# Substitutions in a minibinder against a HicB-like antitoxin domain

A phenylalanine on a β-strand marked the binding site, alongside a helix rich in methionines and acidic residues. The target was a HicB-like antitoxin domain-containing protein from Desulfovibrionaceae.

Target sequence: MKRYYPCAIVPEDEGGYSVYFPDVPNCFTCGDTLEDALEMAEDVLAMMLQSMAEERKDIPEPSDIERVKRAVAAERAEGGLSMPDATVYQFVAAPSLDMVPVRVSVSFPKSVLALIDQKASVHGMTRSGFLARAAQAYGA

Starting binder, 79 residues: MSDRVERLVERIEAEVSAGNREKARWAIRRLFAVMRAESRGDPERRELVKRLNPILVRSQDDLDPEEVIEIARAFLRRR

Folding the sequences together gives this model.
Amino acid sequence: MKRYYPCAIVPEDEGGYSVYFPDVPNCFTCGDTLEDALEMAEDVLAMMLQSMAEERKDIPEPSDIERVKRAVAAERAEGGLSMPDATVYQFVAAPSLDMVPVRVSVSFPKSVLALIDQKASVHGMTRSGFLARAAQAYGA
Amino acid sequence: MSDRVERLVERIEAEVSAGNREKARWAIRRLFAVMRAESRGDPERRELVKRLNPILVRSQDDLDPEEVIEIARAFLRRR
């Protein structure tokens, strides 16, 4: 199930846009145009959530627009953001963390590994893709 | 494009020297934002930016400016 995180896209006095996700620590980026900022919003959200998963940190829950508005107001008061009045608020889809790969080491007898690779090849899959699919198909 | 990164490093150093902790913190966050944007399409710079992420996850309220500046300087050296 996809999760949607709210962000603020804040026009800057010097031109361009700052992007801020208050729910995700240090999740900032920018773009030269609104279109660039929207693309960077998707990129930075995925990057930071993946990094948090890799660091084995709890993934923050998405909040709401009112929390984002309060965060923008606080950042403006501290001199961090330029023009909160013209801020655009957006929900951005995060990648499913179930789909963020985790590297593991496993051992198999050679004949078992050969069977795995044969079946993966027949189905046009990677070794890991086949194993994941097979695990989903196996009964309890 | 790296011009913004260079200016932000200089601003951070100046604000740290002046003891302006809040302004230094804001400049550091701006630096992250710019480096992330400027690393798009540049695999070497993107790997440098990704090395910031564990620091940022660990040090949400207590960032060491020297760690960030060092990565930013490496970012500037790559073309």
């Amino acid at each position: 199930m996809k999760r949607y995180y709210p962000c603020a896209i804040v026009p800057e006095d010097e031109g361009g846009y700052s992007v801020y996700f208050p729910d995700v620590p240090n999740c900032f980026t920018c773009g030269d145009t609104l279109e660039d900022a929207l693309e960077m919003a998707e990129d930075v959200l995925a990057m930071m959530l993946q990094s948090m998963a890799e660091e084995r940190k709890d993934i923050p829950e998405p909040s709401d627009i009112e929390r984002v508005k309060r965060a923008v107001a606080a950042e403006r008061a501290e001199g961090g953001l330029s023009m909160p009045d013209a801020t655009v608020y957006q929900f951005v889809a995060a990648p499913s963390l179930d789909m963020v790969p985790v590297r593991v080491s496993v051992s198999f007898p050679k004949s078992v590994l050969a069977l795995i690779d044969q079946k993966a090849s027949v189905h046009g899959m990677t070794r890991s893709g086949f194993l994941a699919r097979a695990a989903q198909a196996y009964g309890a | 494009m790296s011009d913004r990164v260079e200016r932000l490093v200089e601003r951070i150093e100046a604000e740290v020297s002046a003891g302006n902790r809040e302004k230094a913190r804001w400049a550091i966050r701006r630096l992250f934002a710019v480096m992330r944007a400027e690393s798009r399409g540049d695999p070497e710079r993107r790997e440098l930016v990704k090395r910031l992420n564990p620091i940022l996850v660990r040090s949400q309220d207590d960032l060491d400016p020297e760690e960030v500046i060092e990565i930013a300087r490496a970012f500037l050296r790559r073309r």

All structures and changes in binding came from computation, and none was measured.

The binder's second helix lay against the target strand at Phe28, Thr29 and Cys30, while its third ran along the target helix from Asp43 to Glu55. Each design made one substitution in the current lead, initially the starting binder.

## Ala37 to Arg

Binder Ala37, in helix 2, rested against target Cys30. With Arg there, predicted binding stayed about level. Arg kept that contact, reached target Met40 and formed salt bridges with target Asp32 and Asp36. The cost of ordering a long side chain may have offset those gains. The lead was unchanged.

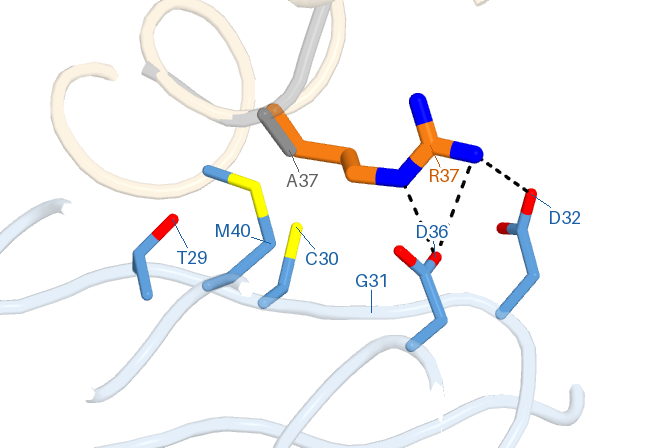
Ala37 to Arg, with the old side chain in gray, the new one in orange and target residues, including Cys30, Asp32, Asp36 and Met40, in blue. These views use one predicted model apiece and draw its polar contacts as dashes; the discussion ignores those that don't recur across predictions.

## Ala33 to Thr

Binder Ala33, in helix 2, lay against target Phe28 and Thr29, with a backbone hydrogen bond to the latter. Carrying Thr, the binder was predicted to bind worse than the current lead. No reliable pose emerged, so crowding by the branched side chain was only a possible explanation. Ala stayed.

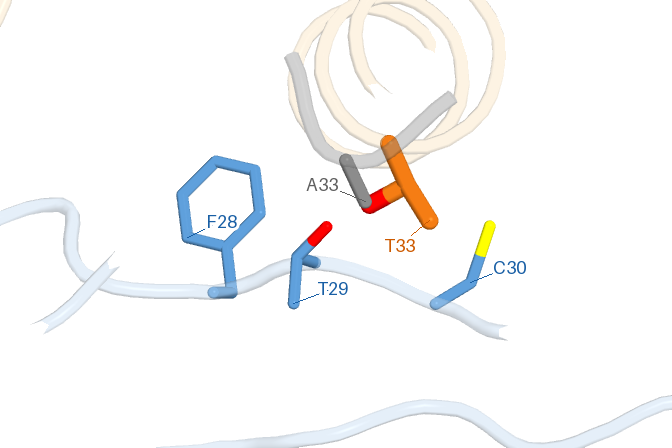
Ala33 to Thr beside target Phe28, Thr29 and Cys30.

## Gln60 to Trp

Binder Gln60, in the loop after helix 3, touched target Pro25. The prediction was that Trp would compromise binding, and it was dropped. Trp found no lasting partner, and the binder lost contacts with target Thr29, Cys30 and Asp43, suggesting that the bulky ring disturbed its overall seating.

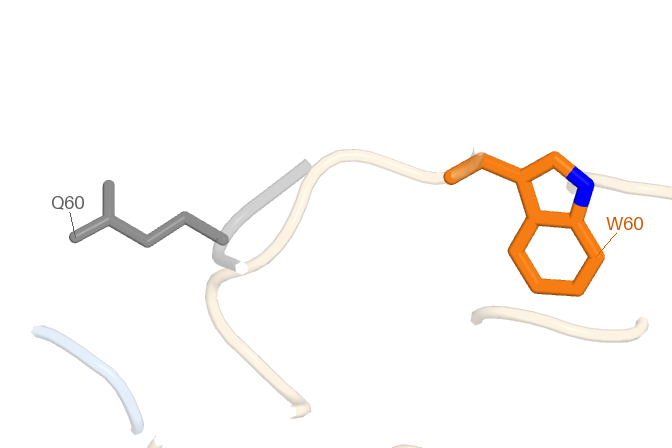
Gln60 to Trp, with the old binder laid onto the new pose and no target residue near enough to draw.

## Ala33 to Asn

Asn replaced binder Ala33, which sat against target Phe28 and Thr29. Against the current lead, this was predicted to leave a far poorer binder, and it was discarded. The complex could not be placed with confidence. As with Thr, a larger, more polar group may have fitted badly against the strand.

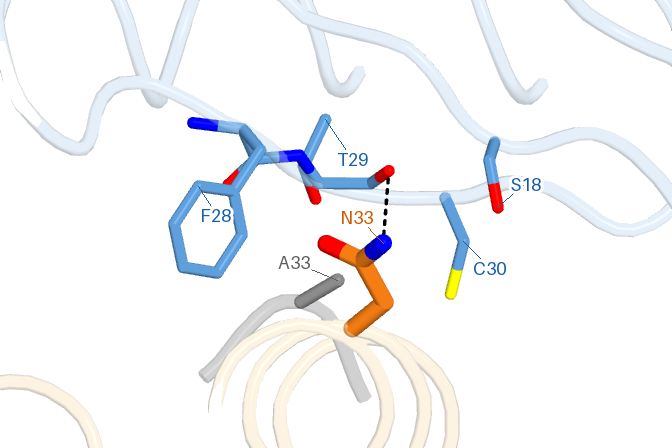
Ala33 to Asn beside target Ser18, Phe28, Thr29 and Cys30.

## Arg36 to Asp

Binder Arg36, in helix 2, hydrogen-bonded to the target backbone at Asn26 and Phe28 and leaned on Val44 and Met48. Swapped into the current lead, Asp impaired modelled binding. It hydrogen-bonded to target Thr29, but the pose shifted and binder Arg46 lost its salt bridge to target Asp43. A short carboxylate probably suited this partly nonpolar, partly acidic surface poorly. Arg stayed.

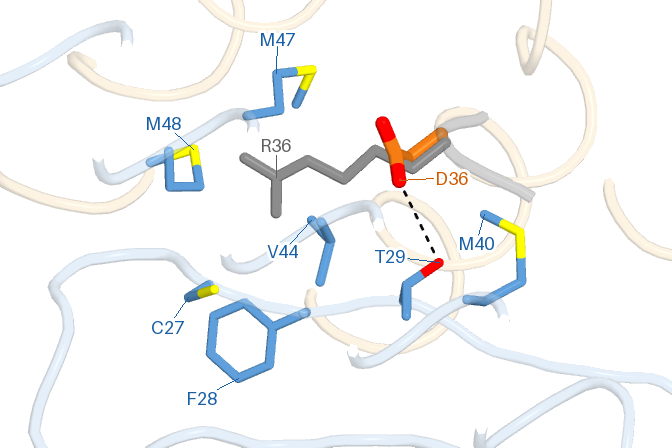
Arg36 to Asp among target Phe28, Thr29, Val44 and Met48.

## Pro54 to Arg

Binder Pro54, in helix 3, only grazed target Glu55. With Arg in place, the binder was expected to bind better. Arg itself merely brushed the target, but binder Arg46 and Val49 gained contact with target Met47, and binder Arg58 with target Glu55, while some other contacts lapsed. Proline lacks the amide hydrogen that helices use for backbone bonding, so removing it may have let helix 3 settle better. This design became the current lead.

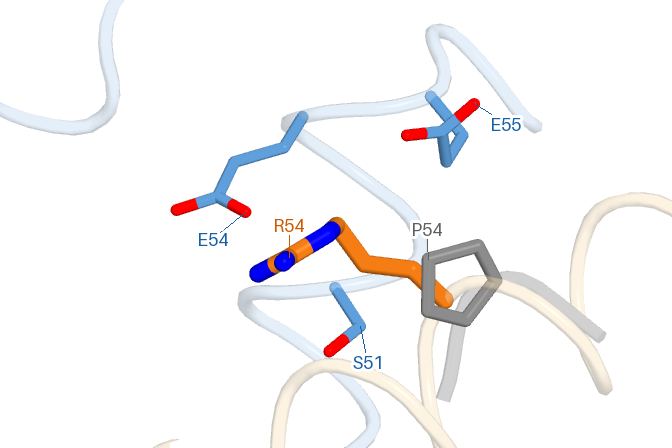
Pro54 to Arg near target Ser51, Glu54 and Glu55.

## Gln60 to Pro

In the current lead, binder Gln60 just skimmed target Lys57. Given Pro at this loop position, predicted binding rose. The residue gained a backbone hydrogen bond to target Asn26. Unlike Trp, proline restricts the backbone, and it may have held the loop in a suitable shape for that bond. It was carried forward with Arg54.

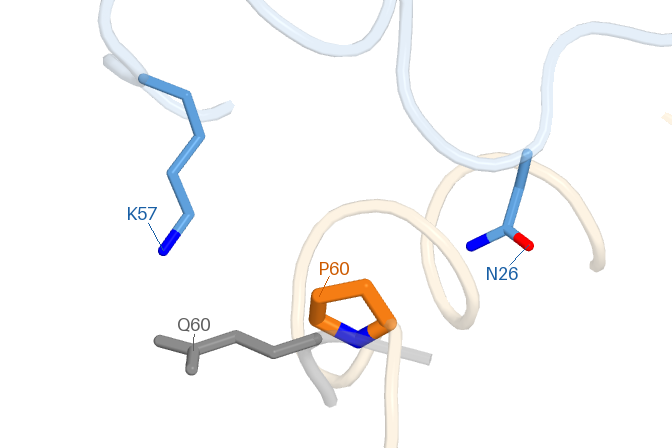
Gln60 to Pro near target Asn26 and Lys57.

## Arg46 to Ala

Binder Arg46, in helix 3, formed a salt bridge with target Asp43 and lay against Met47. Carrying Ala, the binder was predicted to bind far worse than the current lead. Ala made no stable contact, and hydrogen bonds from helix 2 to target Asn26 and Thr29 also disappeared. The long, charged side chain seemed to help position both helices, and it was retained.

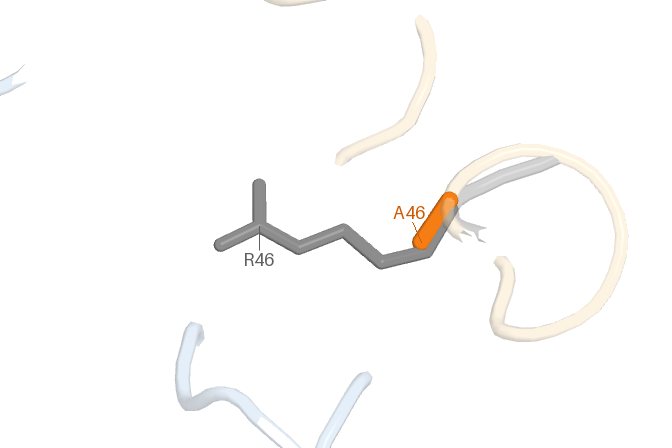
Arg46 to Ala, with the old binder laid onto the new pose and no target residue within drawing range.

## Ala33 to Thr, alongside Arg54 and Pro60

Binder Ala33 now touched target Thr29 and Cys30, keeping its backbone hydrogen bond to Thr29. The calculation indicated that Thr would severely compromise binding. Thr touched the same residues, but the hydrogen bond was gone. Its extra bulk probably held the helix away from the strand, consistent with both earlier designs at this position. Ala again stayed.

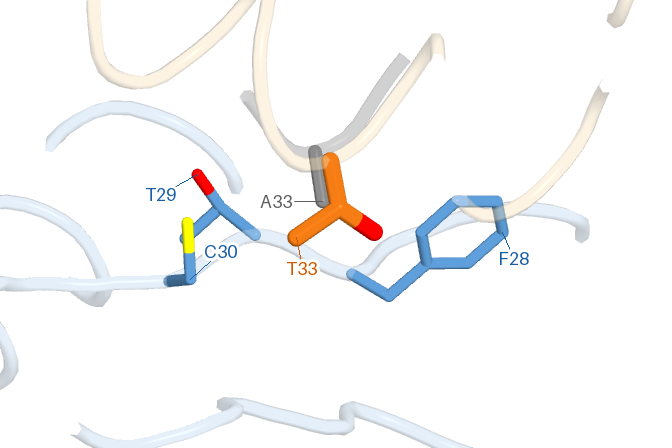
Ala33 to Thr against target Phe28, Thr29 and Cys30.

## Arg36 to Ile

Binder Arg36 still bonded to the target backbone at Asn26 and Phe28, and now touched Val44 and Met47. Against the current lead, Ile was predicted to give a poorer binder and was set aside. It nestled against target Thr29, Val44 and Met47 without hydrogen bonding, suggesting that nonpolar contact alone was insufficient here.

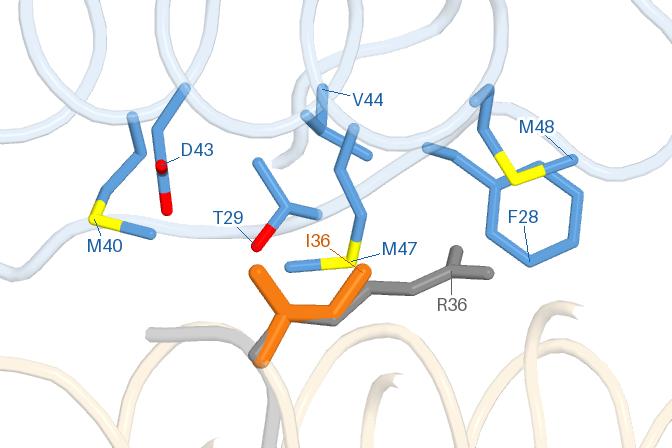
Arg36 to Ile among target Thr29, Asp43, Val44 and Met47.

## Asn53 to Glu

Binder Asn53, in helix 3, rested on target Met48. Placed in the current lead, Glu sharply impaired computed binding. It touched target Met47 and hydrogen-bonded to Ser51, while distant contacts rearranged and binder Phe32 left target Phe28. Bringing a negative charge against the methionines of an already acidic helix was a plausible cost. The substitution was dropped.

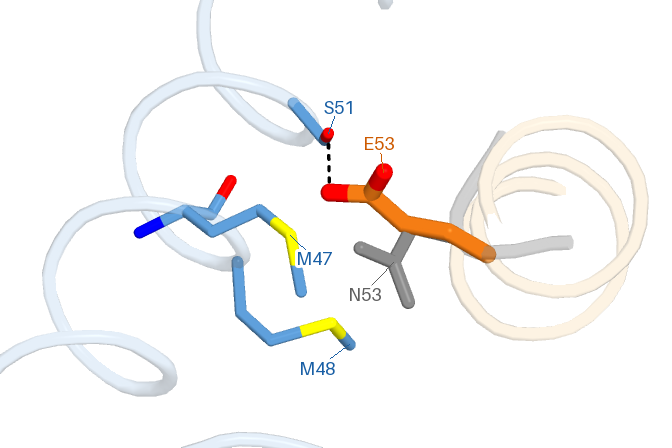
Asn53 to Glu beside target Met47, Met48 and Ser51.

## Arg58 to Asn

Binder Arg58, in helix 3, formed a salt bridge with target Glu55 but also sat near the like charge of target Arg103. With Asn in place, the binder was expected to bind about the same. Asn hydrogen-bonded to Glu55, and relief from repulsion may have balanced the lost salt bridge. The lead was unchanged.

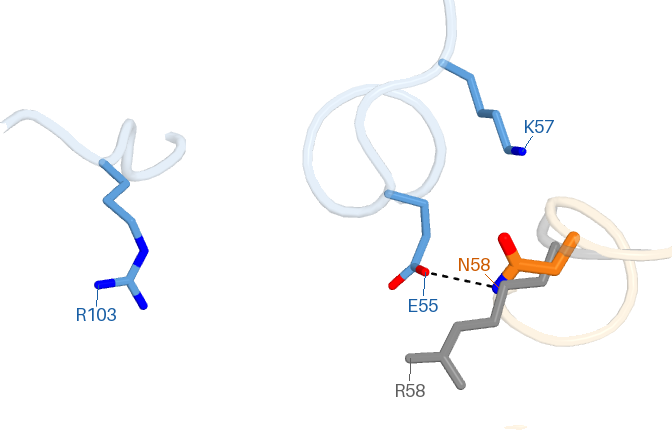
Arg58 to Asn near target Glu55, Lys57 and Arg103.

## Arg36 to His

His replaced binder Arg36, whose target partners were the Asn26 and Phe28 backbone, Val44 and Met47. Predicted binding rose greatly. His hydrogen-bonded to target Thr29 and Asp43 and fitted against Met40, Val44 and Met47. Elsewhere, binder Arg29 gained a salt bridge to target Glu78, while binder Arg4 lost its bridge to target Asp32.

The compact ring probably suited the site because it linked the target's strand and helix while filling the space between them. Ile had offered packing without hydrogen bonds, and Asp a hydrogen bond with an unwelcome charge. This design became the current lead.

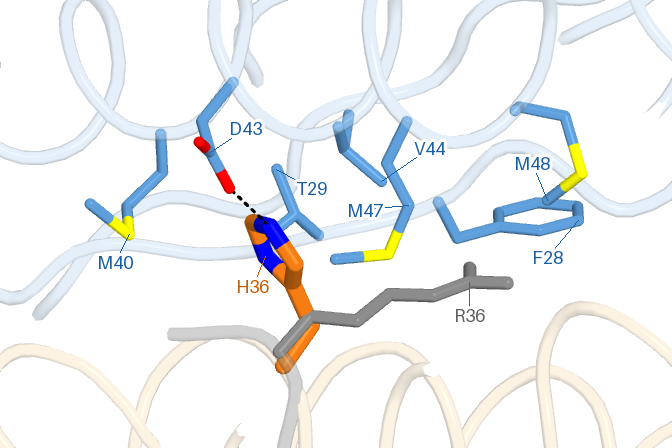
Arg36 to His among target Thr29, Met40, Asp43, Val44 and Met47.

## Lys50 to Arg

Binder Lys50, in helix 3, scarcely reached target Met47. Carrying Arg, the binder was predicted to bind much like the current lead. Arg kept the same charge and the same marginal contact, which probably explained the tie. Lys stayed.

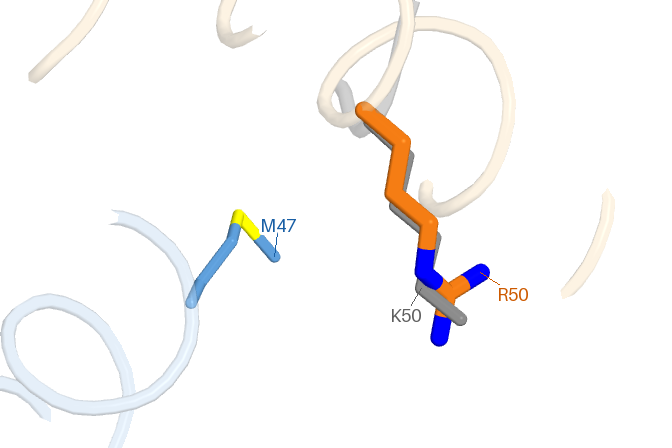
Lys50 to Arg near target Met47.

## Asn53 to Ala

Binder Asn53 now touched target Met47 and Met48, hydrogen-bonding to the Met47 backbone and to Ser51. The prediction was that Ala would leave binding essentially untouched. Ala kept only the Met47 contact, but binder Lys50, Leu56 and Val57 closed onto the methionines, perhaps compensating. This suggested that Glu had suffered from its charge or size more than from the loss of Asn. The lead kept Asn.

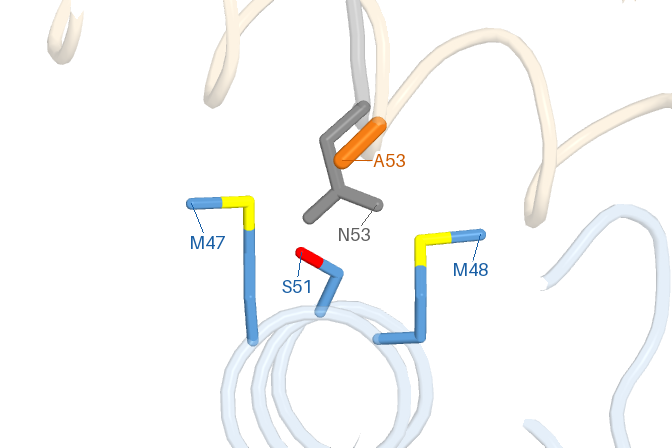
Asn53 to Ala beside target Met47, Met48 and Ser51.

## Ser17 to Ala

Binder Ser17, in helix 1, had no persistent contact with the target. Against the current lead, Ala was predicted to leave binding about unchanged. It also stayed clear of the target, the likely reason, and was not carried forward.

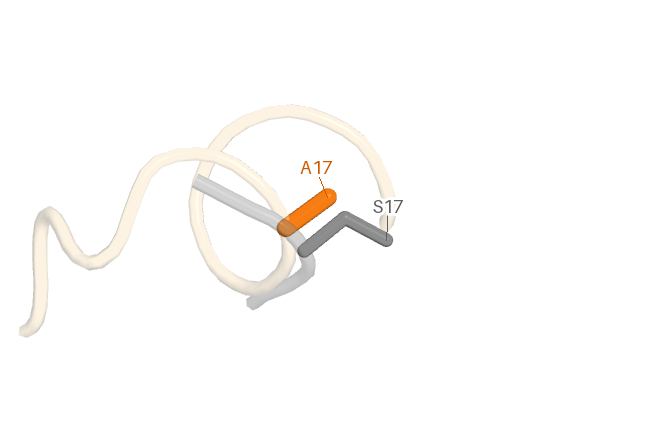
Ser17 to Ala, with no target residue close enough to show.

## Arg29 to Leu

Binder Arg29, in helix 2, lay across target Asn26 and Phe28 and formed salt bridges with Glu75 and Glu78. Swapped into the current lead, Leu did not appreciably alter modelled binding. It preserved the packing without the salt bridges, and binder Arg25 gained a hydrogen bond to target Asn26. Covering the phenylalanine may have mattered more than charge. Arg stayed.

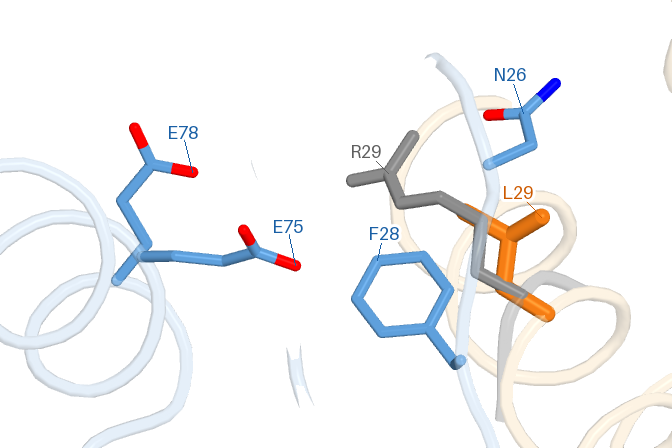
Arg29 to Leu beside target Asn26, Phe28, Glu75 and Glu78.

## Val34 to Pro

Binder Val34, in helix 2, lightly brushed target Cys30. With Pro in place, the binder was expected to bind worse. The local contact was similar, but binder Trp26 and Arg29 lost their hold on target Glu78. Proline probably distorted the helix that carried them, and it was rejected.

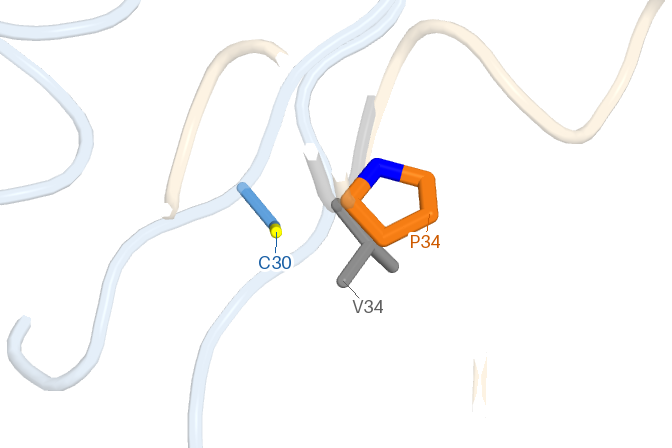
Val34 to Pro near target Cys30.

## Met1 to Tyr

Binder Met1, at the amino terminus, had no regular partner on the target. Given Tyr, predicted binding stayed roughly level. Tyr found no partner either, presumably lying too far from the interface to matter, and the lead was unchanged.

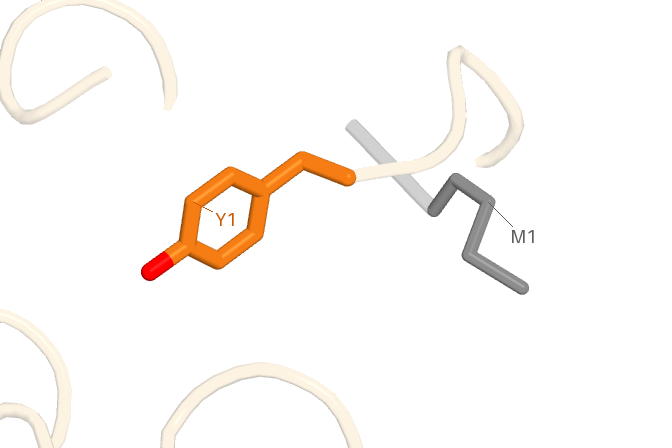
Met1 to Tyr, with the old binder laid onto the new pose and no target residue near enough to appear.

## The design with Arg36 to His, Pro54 to Arg and Gln60 to Pro

The best design combined these three substitutions. It was predicted to bind far better than the starting binder, with a confidently modelled interface.

Final sequence: MSDRVERLVERIEAEVSAGNREKARWAIRRLFAVMHAESRGDPERRELVKRLNRILVRSPDDLDPEEVIEIARAFLRRR

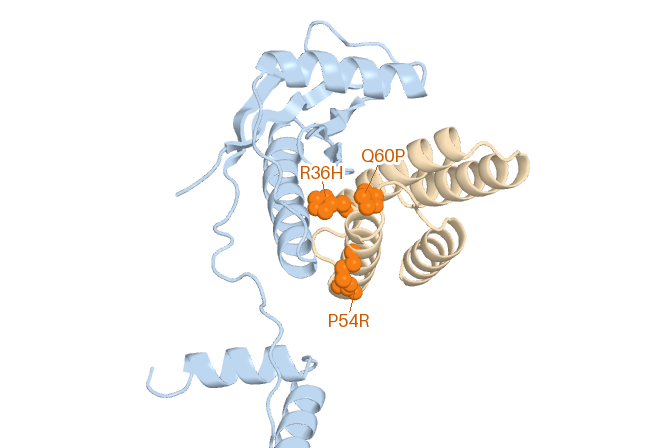
The whole final complex, with the target in pale blue, the binder in pale orange and the side chains that differ from the start as orange spheres.

## What this target wanted from a binder

On binder helix 2, the predictions favored a small Ala at position 33, close against the target strand, and His at 36, bonding to target Thr29 and Asp43 amid nonpolar side chains. On helix 3, they favored Arg at 46, paired with target Asp43, and helix-compatible Arg over Pro at 54. In the following loop, Pro was preferred at 60, beside target Asn26. There was latitude at binder positions 29, 37, 50, 53 and 58, where gaining or losing a salt bridge did not by itself decide the outcome.

The predictions disfavored larger side chains at binder position 33, Asp or Ile at 36, truncation of Arg46, Glu at 53, Trp at 60, and proline within either contacting helix.